Scientist: The target is a bacterial DUF5615 domain-containing protein: MSILKIYLNENLSWKISKALRECGYDVVSSHETGMNAEEDDIQFEFAVSEKRAVVTNNFADFVKLCSEYSSSGKDHYGVIFTTKYTTSEIIRRLRILLKTMTAEQLKNQIRWLNEFD

The starting nanobody, numbered sequentially along its chain, is: QVQLVESGGGVVQPGRSLRLSCAASGSISMIIIMGWYRQAPGKQRELVASINDIEDTINYADSVKGRFTISRDNSKNTMYLQMNSLKPEDTAVYYCYAQQLAEIRPGAYQIRDYWGQGTQVTVSS

The two are predicted to dock like this:
């Protein structure tokens, strides 16, 4: 049973990752890992190397990355898209995600944060 | 599931043209990439051309730029590869390829890859 780990893309506030870690979850942000200056493909590769699902609002770039991984026969550990929500709403929905999903359940999947309400 | 059927391959002399077709059928909603790959004997399969609907871009391998043109007729769910100025190096099995953003459960998606069975193109004098 694999515990879900999260990577927040740089368009999401690092305060989200801090709040979730204070709740006991393994969540990091691009800012905290020093990845915020890197291209999205480097960030995705990092998240995959640590078996993290990526949370992002950048649909086009991350669907492209999922597409490239699939065509190359490479696995990823999930991508969760979010629309515009307040920081507190994102935290609330991610807590639901983290309580209800395992890493195995998200492997190679694309989901929307909307469904975690 | 998506099914892909290629046609249009054959034997031609250098400098001539061929047009390949790929018809898609089945559950074809949310196809995000369609393209052509080729594999020559003893070589790895390589991308030739693709249409990416997410980025609204068309890509070509350097070896075919200016000679090959990919196109699509959405009313027939068919993709084409126009191959002009063919060279012996273009000899290969050509495979139609598609990617689908497939809904595997309500609200959950996964990328699925589909391949045709291939059509032989041989360029020799």
């Amino acid at each position: 049973m694999s515990i879900l780990k999260i990577y927040l893309n740089e368009n999401l506030s690092w305060k989200i990752s801090k709040a979730l870690r204070e709740c006991g979850y393994d969540v990091v942000s691009s800012h905290e890992t020093g990845m915020n200056a890197e291209e999205d493909d480097i960030q995705f590769e990092f998240a995959v190397s640590e078996k993290r699902a990526v949370v992002t609002n950048n649909f086009a770039d991350f669907v492209k990355l999922c597409s490239e991984y699939s065509s190359s026969g490479k696995d990823h550990y999930g991508v969760i898209f979010t629309t515009k929500y307040t920081t507190s709403e994102i935290i609330r929905r991610l807590r639901i995600l983290l309580k209800t999903m395992t890493a195995e359940q998200l492997k190679n999947q694309i989901r929307w944060l909307n469904e975690f309400d | 599931q998506v099914q892909l059927v290629e046609s249009g391959g054959g034997v031609v002399q250098p400098g001539r043209s061929l047009r390949l077709s790929c018809a898609a059928s089945g559950s074809i909603s949310m196809i995000i990439i369609m393209g052509w790959y080729r594999q020559a004997p003893g070589k790895q399969r390589e991308l030739v051309a693709s249409i990416n609907d997410i980025e609204d871009t068309i890509n070509y391998a350097d070896s075919v730029k200016g000679r090959f043109t990919i196109s699509r007729d959405n009313s027939k769910n068919t993709m084409y590869l126009q191959m002009n100025s063919l060279k012996p190096e273009d000899t290969a099995v050509y495979y139609c390829y598609a990617q689908q953003l497939a809904e595997i459960r309500p609200g959950a998606y996964q990328i699925r890859d589909y391949w045709g069975q291939g059509t032989q193109v041989t360029v020799s004098s």

Colleague: All structures and binding effects here are computed, not measured.

Scientist: The first trial is A108M, in the binder's CDR3 loop, where the alanine rests against target R111. How does it fare?

Colleague: It is strongly disfavored by the calculation. No reliable bound arrangement emerges, so there are no new contacts to interpret.

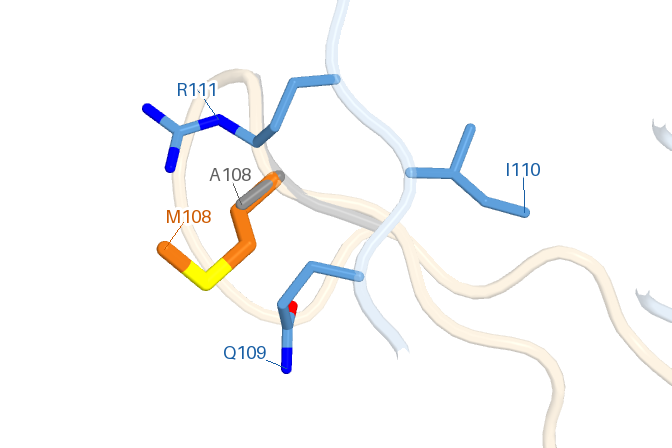
A108M near target Q109, I110 and R111, with the old side chain gray, the new one orange and target residues blue. Only one of the repeated predictions is pictured each time, with dashes for its possible hydrogen bonds; a bond that most other predictions lack is treated as absent in the text.

Scientist: What about Q110S? That CDR3 glutamine lies against target N108.

Colleague: It comes out behind in the prediction. Serine only grazes N108, and new hydrogen bonds from binder Q99 and R105 to target S71 and Q109, respectively, apparently do not compensate for its shorter reach.

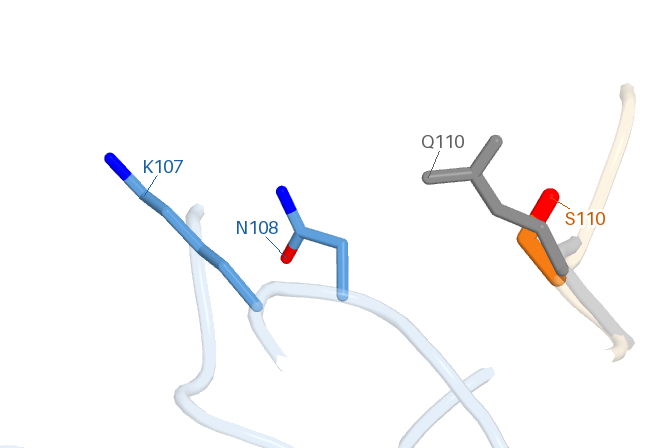
Q110S beside target K107 and N108.

Scientist: A108G removes the binder methyl group that meets target R111. What happens?

Colleague: It falls far behind, with no dependable placement on the target. Lost packing or a looser backbone could be responsible.

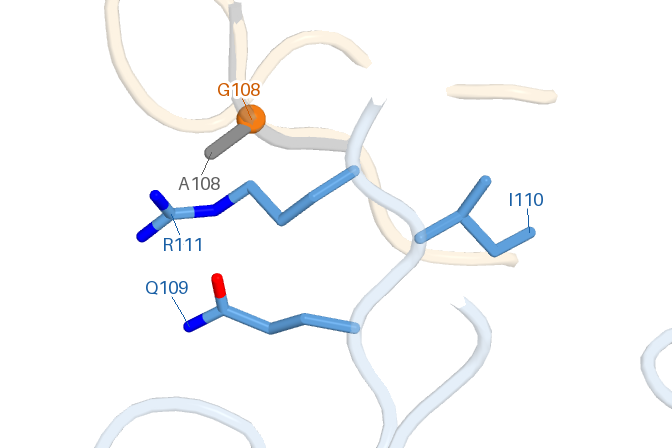
A108G with target Q109, I110 and R111.

Scientist: And A108S, adding a hydroxyl at that same contact with target R111?

Colleague: The calculation strongly disfavors it, and the complex is again uncertain. The position seems sensitive even to small changes.

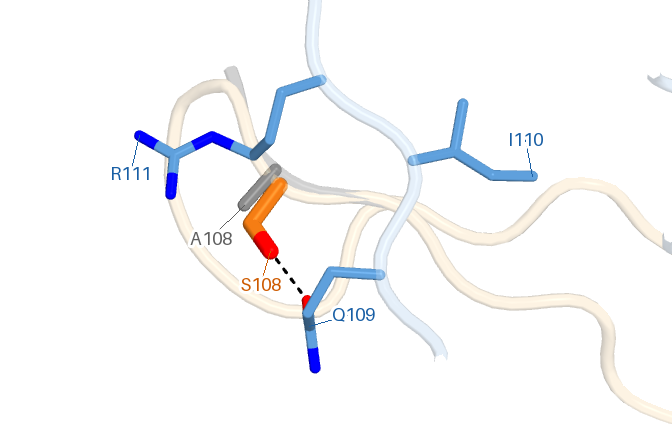
A108S near target Q109, I110 and R111.

Scientist: R105A replaces a CDR3 arginine that sits near target R111. What is the result?

Colleague: It comes out ahead and becomes the baseline. The alanine makes no lasting target contact, so the likely benefit is relief of repulsion between two positive charges.

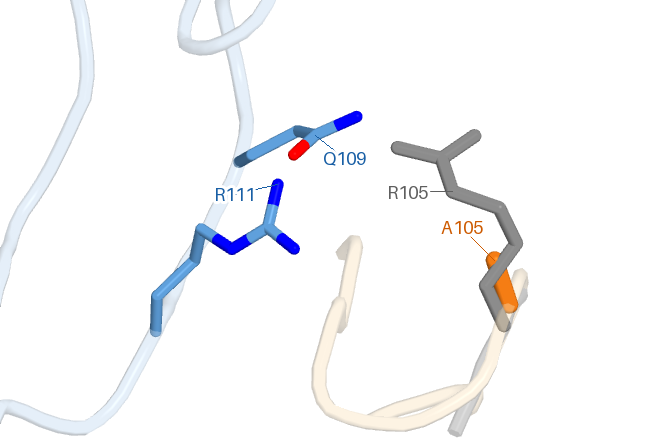
R105A alongside target Q109 and R111.

Scientist: With R105A in place, how does A108S do? The alanine still leans on target R111.

Colleague: It lands far behind. Serine keeps that contact and hydrogen-bonds to target Q109, while binder Q99 bonds to target S71 and the binder's G107 backbone to target R111. These gains do not explain the result.

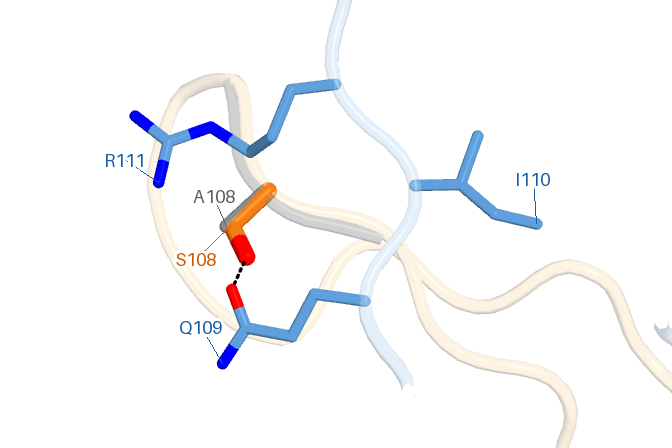
A108S shown with target Q109, I110 and R111.

Scientist: Next is E55V/A108L. In CDR2, E55 packs and forms a salt bridge with target K64, while binder A108 meets target R111.

Colleague: The pair is strongly disfavored. Valine only brushes K64, and leucine lies against target Q109 and R111. Contacts shift elsewhere, including loss of binder D113's hydrogen bond to target S70. The missing salt bridge or the added bulk might matter, but this trial cannot separate them.

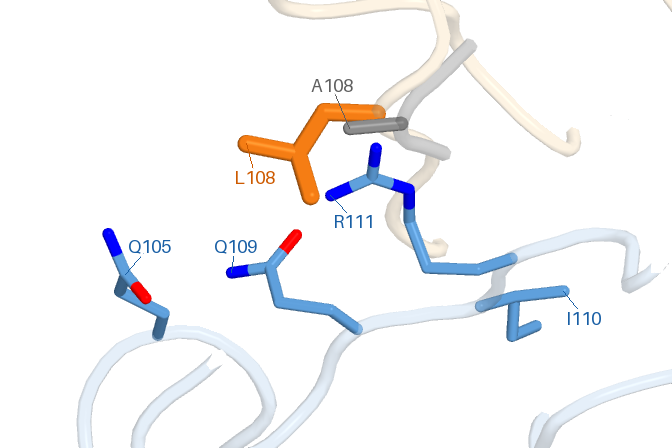
A108L among target Q105, Q109, I110 and R111.

Scientist: What does Y97N do? This CDR3 tyrosine just skims target S71.

Colleague: The prediction puts it behind. Asparagine has no persistent target contact, binder I54 loses target V63, and binder E55 sits near the like-charged target D61. The ring may help position the surrounding loops.

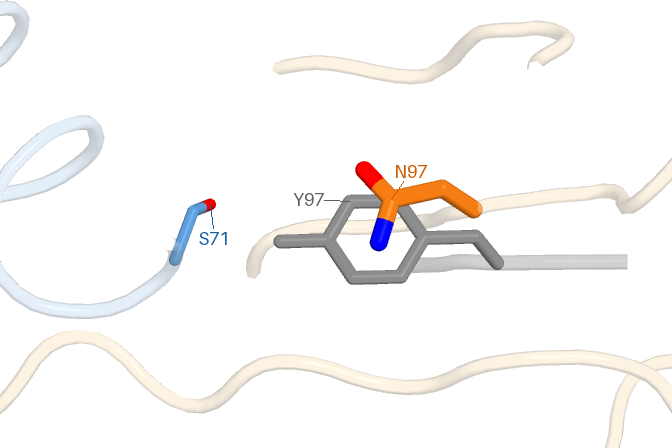
Y97N beside target S71.

Scientist: Consider I32P/Y109R. In CDR1, I32 hardly reaches target V63. In CDR3, Y109 packs against target I110 and W112 and shares a backbone hydrogen bond with I110.

Colleague: That comes out far behind, without a trustworthy bound structure. Proline could distort CDR1, or arginine could suit the hydrophobic patch poorly; neither mutation can be singled out.

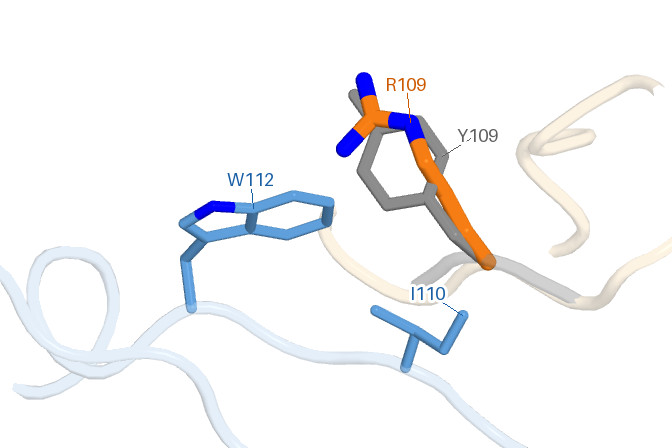
Y109R with target I110 and W112.

Scientist: How about E103Q/A108G, both in CDR3? E103 has no regular partner on the target, and A108 contacts target R111.

Colleague: It is disfavored. Q103 also lacks a partner, glycine only grazes target I110 and R111, and binder L101 and Y109 lose their packing with I110, suggesting a less well seated loop. The setback is milder than for A108G earlier, but the baseline differs too, so E103Q cannot be credited.

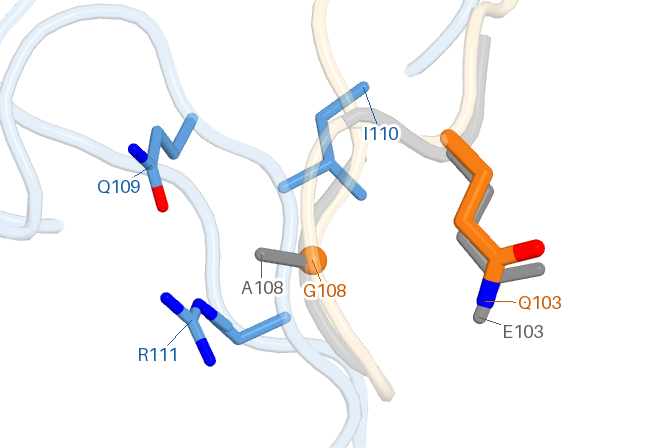
E103Q/A108G with target Q109, I110 and R111.

Scientist: Then I33R/R112L. I33 in CDR1 lightly touches target S67, and R112 in CDR3 has no sustained target contact.

Colleague: The calculation favors it, and both mutations join R105A in the baseline. R33 still only brushes S67, L112 finds no steady partner, and binder L101 loses its packing with target I110. The contacts do not reveal why it helps, or which mutation does.

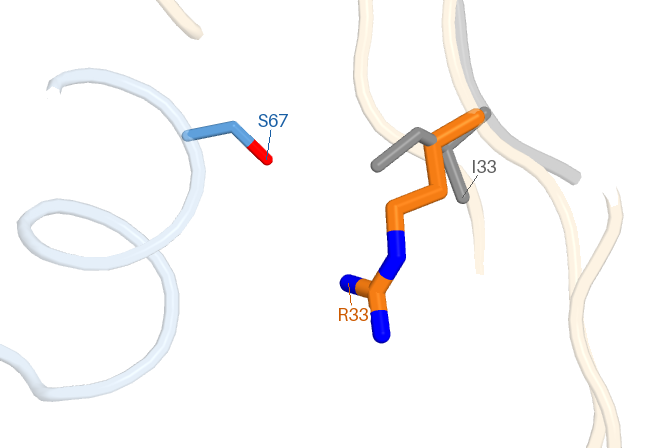
I33R near target S67.

Scientist: What of Q110R, at the binder glutamine resting on target N108?

Colleague: It comes out about level, so the baseline keeps glutamine. Arginine trades that packing for a hydrogen bond to the backbone of target K107, plausibly an even exchange.

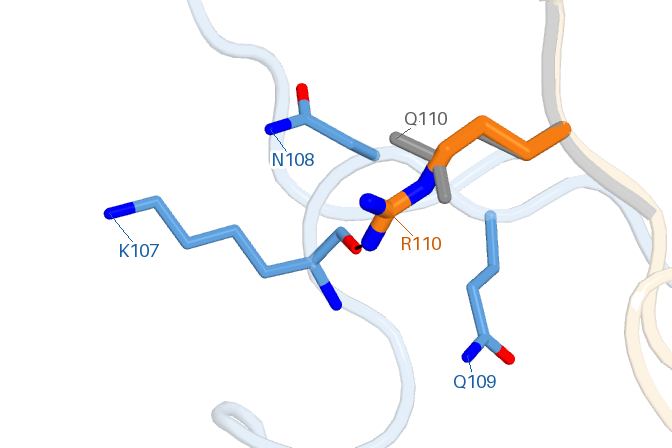
Q110R beside target K107, N108 and Q109.

Scientist: Q99N shortens a CDR3 residue that packs against target S67 and hydrogen-bonds to its side chain and backbone. What follows?

Colleague: The prediction is essentially unchanged, and Q99 stays. Asparagine preserves those interactions, so either amide seems adequate. Binder I32 and R33 gain contacts with S67, while binder E55 loses its salt bridge to target K64.

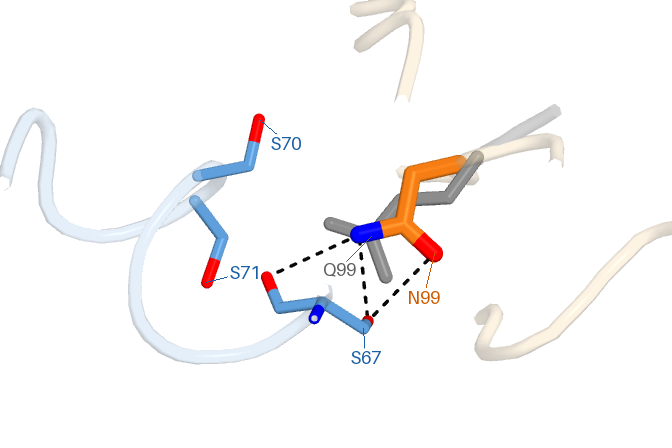
Q99N with target S67, S70 and S71.

Scientist: And D113T? This CDR3 aspartate sits against target S70 and hydrogen-bonds to it.

Colleague: It is favored and enters the baseline. Threonine keeps the bond and packs against target S71 instead, although binder E55 loses target K64 and binder Q99 loses its bond to the side chain of target S67. A neutral hydroxyl with a methyl group may suit this serine-rich stretch of helix better than a carboxylate.

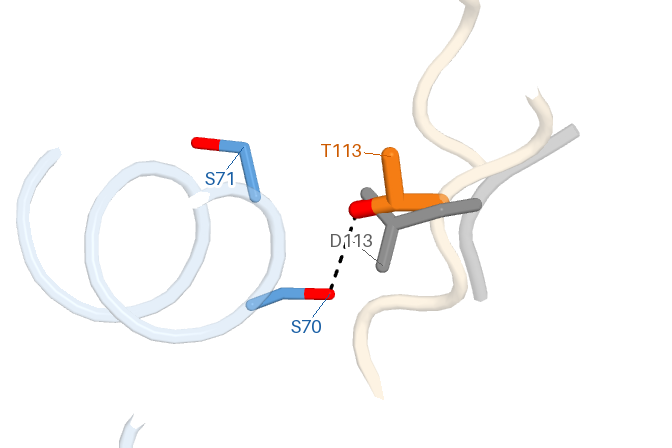
D113T next to target S70 and S71.

Scientist: Now I111N. This CDR3 isoleucine nestles among target C66, S67, S70 and I110, with its backbone hydrogen-bonded to S70.

Colleague: It is heavily disfavored, and no convincing complex is predicted. A polar amide probably cannot replace the hydrophobic packing between the target's helix and strand.

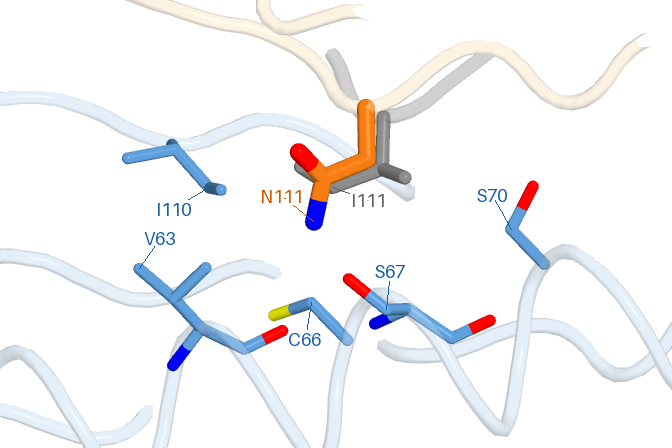
I111N laid onto the earlier design's pose, with target V63, C66, S67, S70 and I110.

Scientist: Y109A removes the binder ring lying on target I110 and W112, where the backbone also pairs with I110. How does it compare?

Colleague: It comes out far behind. The backbone bond and a W112 contact survive, but packing with I110 goes, and binder Q110 loses target N108 and Q109. Backbone pairing apparently needs the large side chain's support.

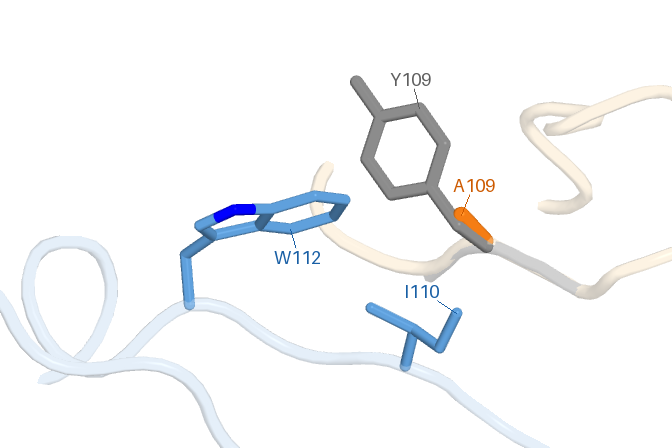
Y109A beside target I110 and W112.

Scientist: What about A108Y? In this baseline, the binder alanine only skims target Q109, I110 and R111.

Colleague: The calculation disfavors it. Tyrosine packs against target M101, Q109 and R111 and hydrogen-bonds to R111, but binder I104 and Q110 lose their packing around target Q109. Since smaller and larger replacements both trail, alanine may best preserve the loop's fit.

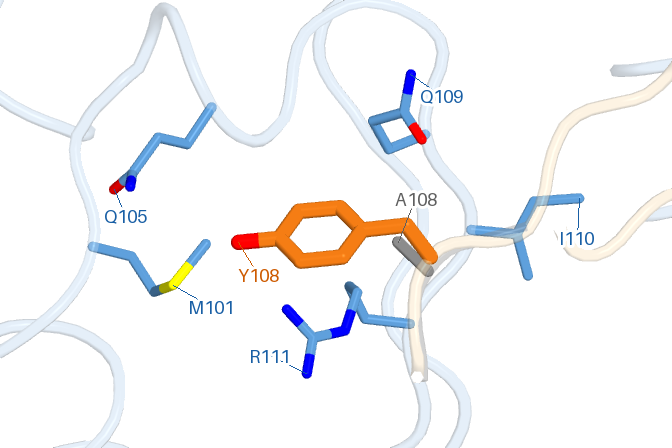
A108Y among target M101, Q105, Q109, I110 and R111.

Scientist: And P106D, at a CDR3 proline in glancing contact with target R111?

Colleague: It falls far behind in the prediction. Aspartate forms no stable target contact despite R111's opposite charge. The contacts explain little, though proline's rigidity may shape the loop.

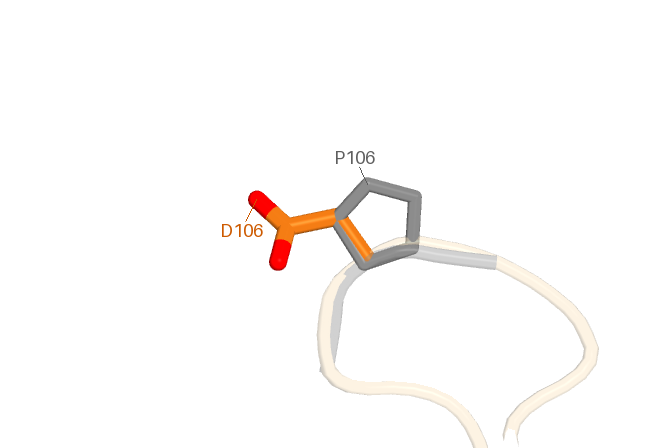
P106D, with no target residue close enough to be drawn.

Scientist: Which design is best overall?

Colleague: The one carrying I33R/R105A/R112L/D113T, which comes out far ahead of the start and has a confidently predicted interface: QVQLVESGGGVVQPGRSLRLSCAASGSISMIIRMGWYRQAPGKQRELVASINDIEDTINYADSVKGRFTISRDNSKNTMYLQMNSLKPEDTAVYYCYAQQLAEIAPGAYQILTYWGQGTQVTVSS

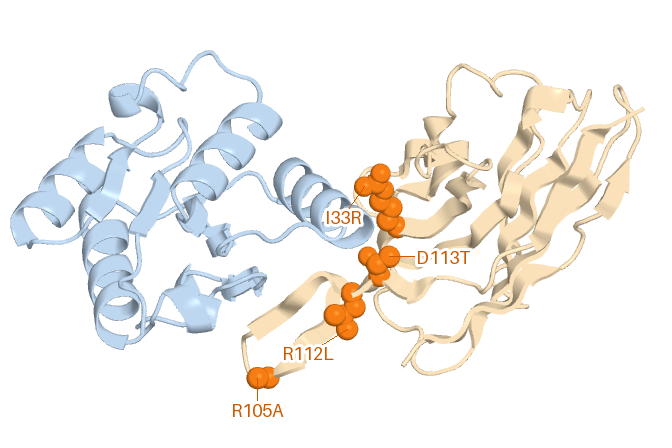
The whole final complex, with the target pale blue, the binder pale orange and side chains that differ from the start as orange spheres.

Scientist: What does this target want from a binder?

Colleague: The predictions favor an interface carried by CDR3: aromatic Y109 on target I110 and W112, backed by backbone pairing, and hydrophobic I111 between helix and strand. Around them, they favor an amide at binder position 99 for target S67, threonine at 113 for target S70 and S71, and a long polar side chain at 110 near target K107 and N108. Binder I54 packs against target F59 and A60, and binder I104 against target Q109, though neither is varied. I33R/R112L is supported only as a pair.

They also favor keeping binder Y97, P106 and A108, however slight their contacts, and avoiding positive charge at binder position 105 near target R111. Extra contacts alone, as position 108 shows, do not guarantee better predicted binding.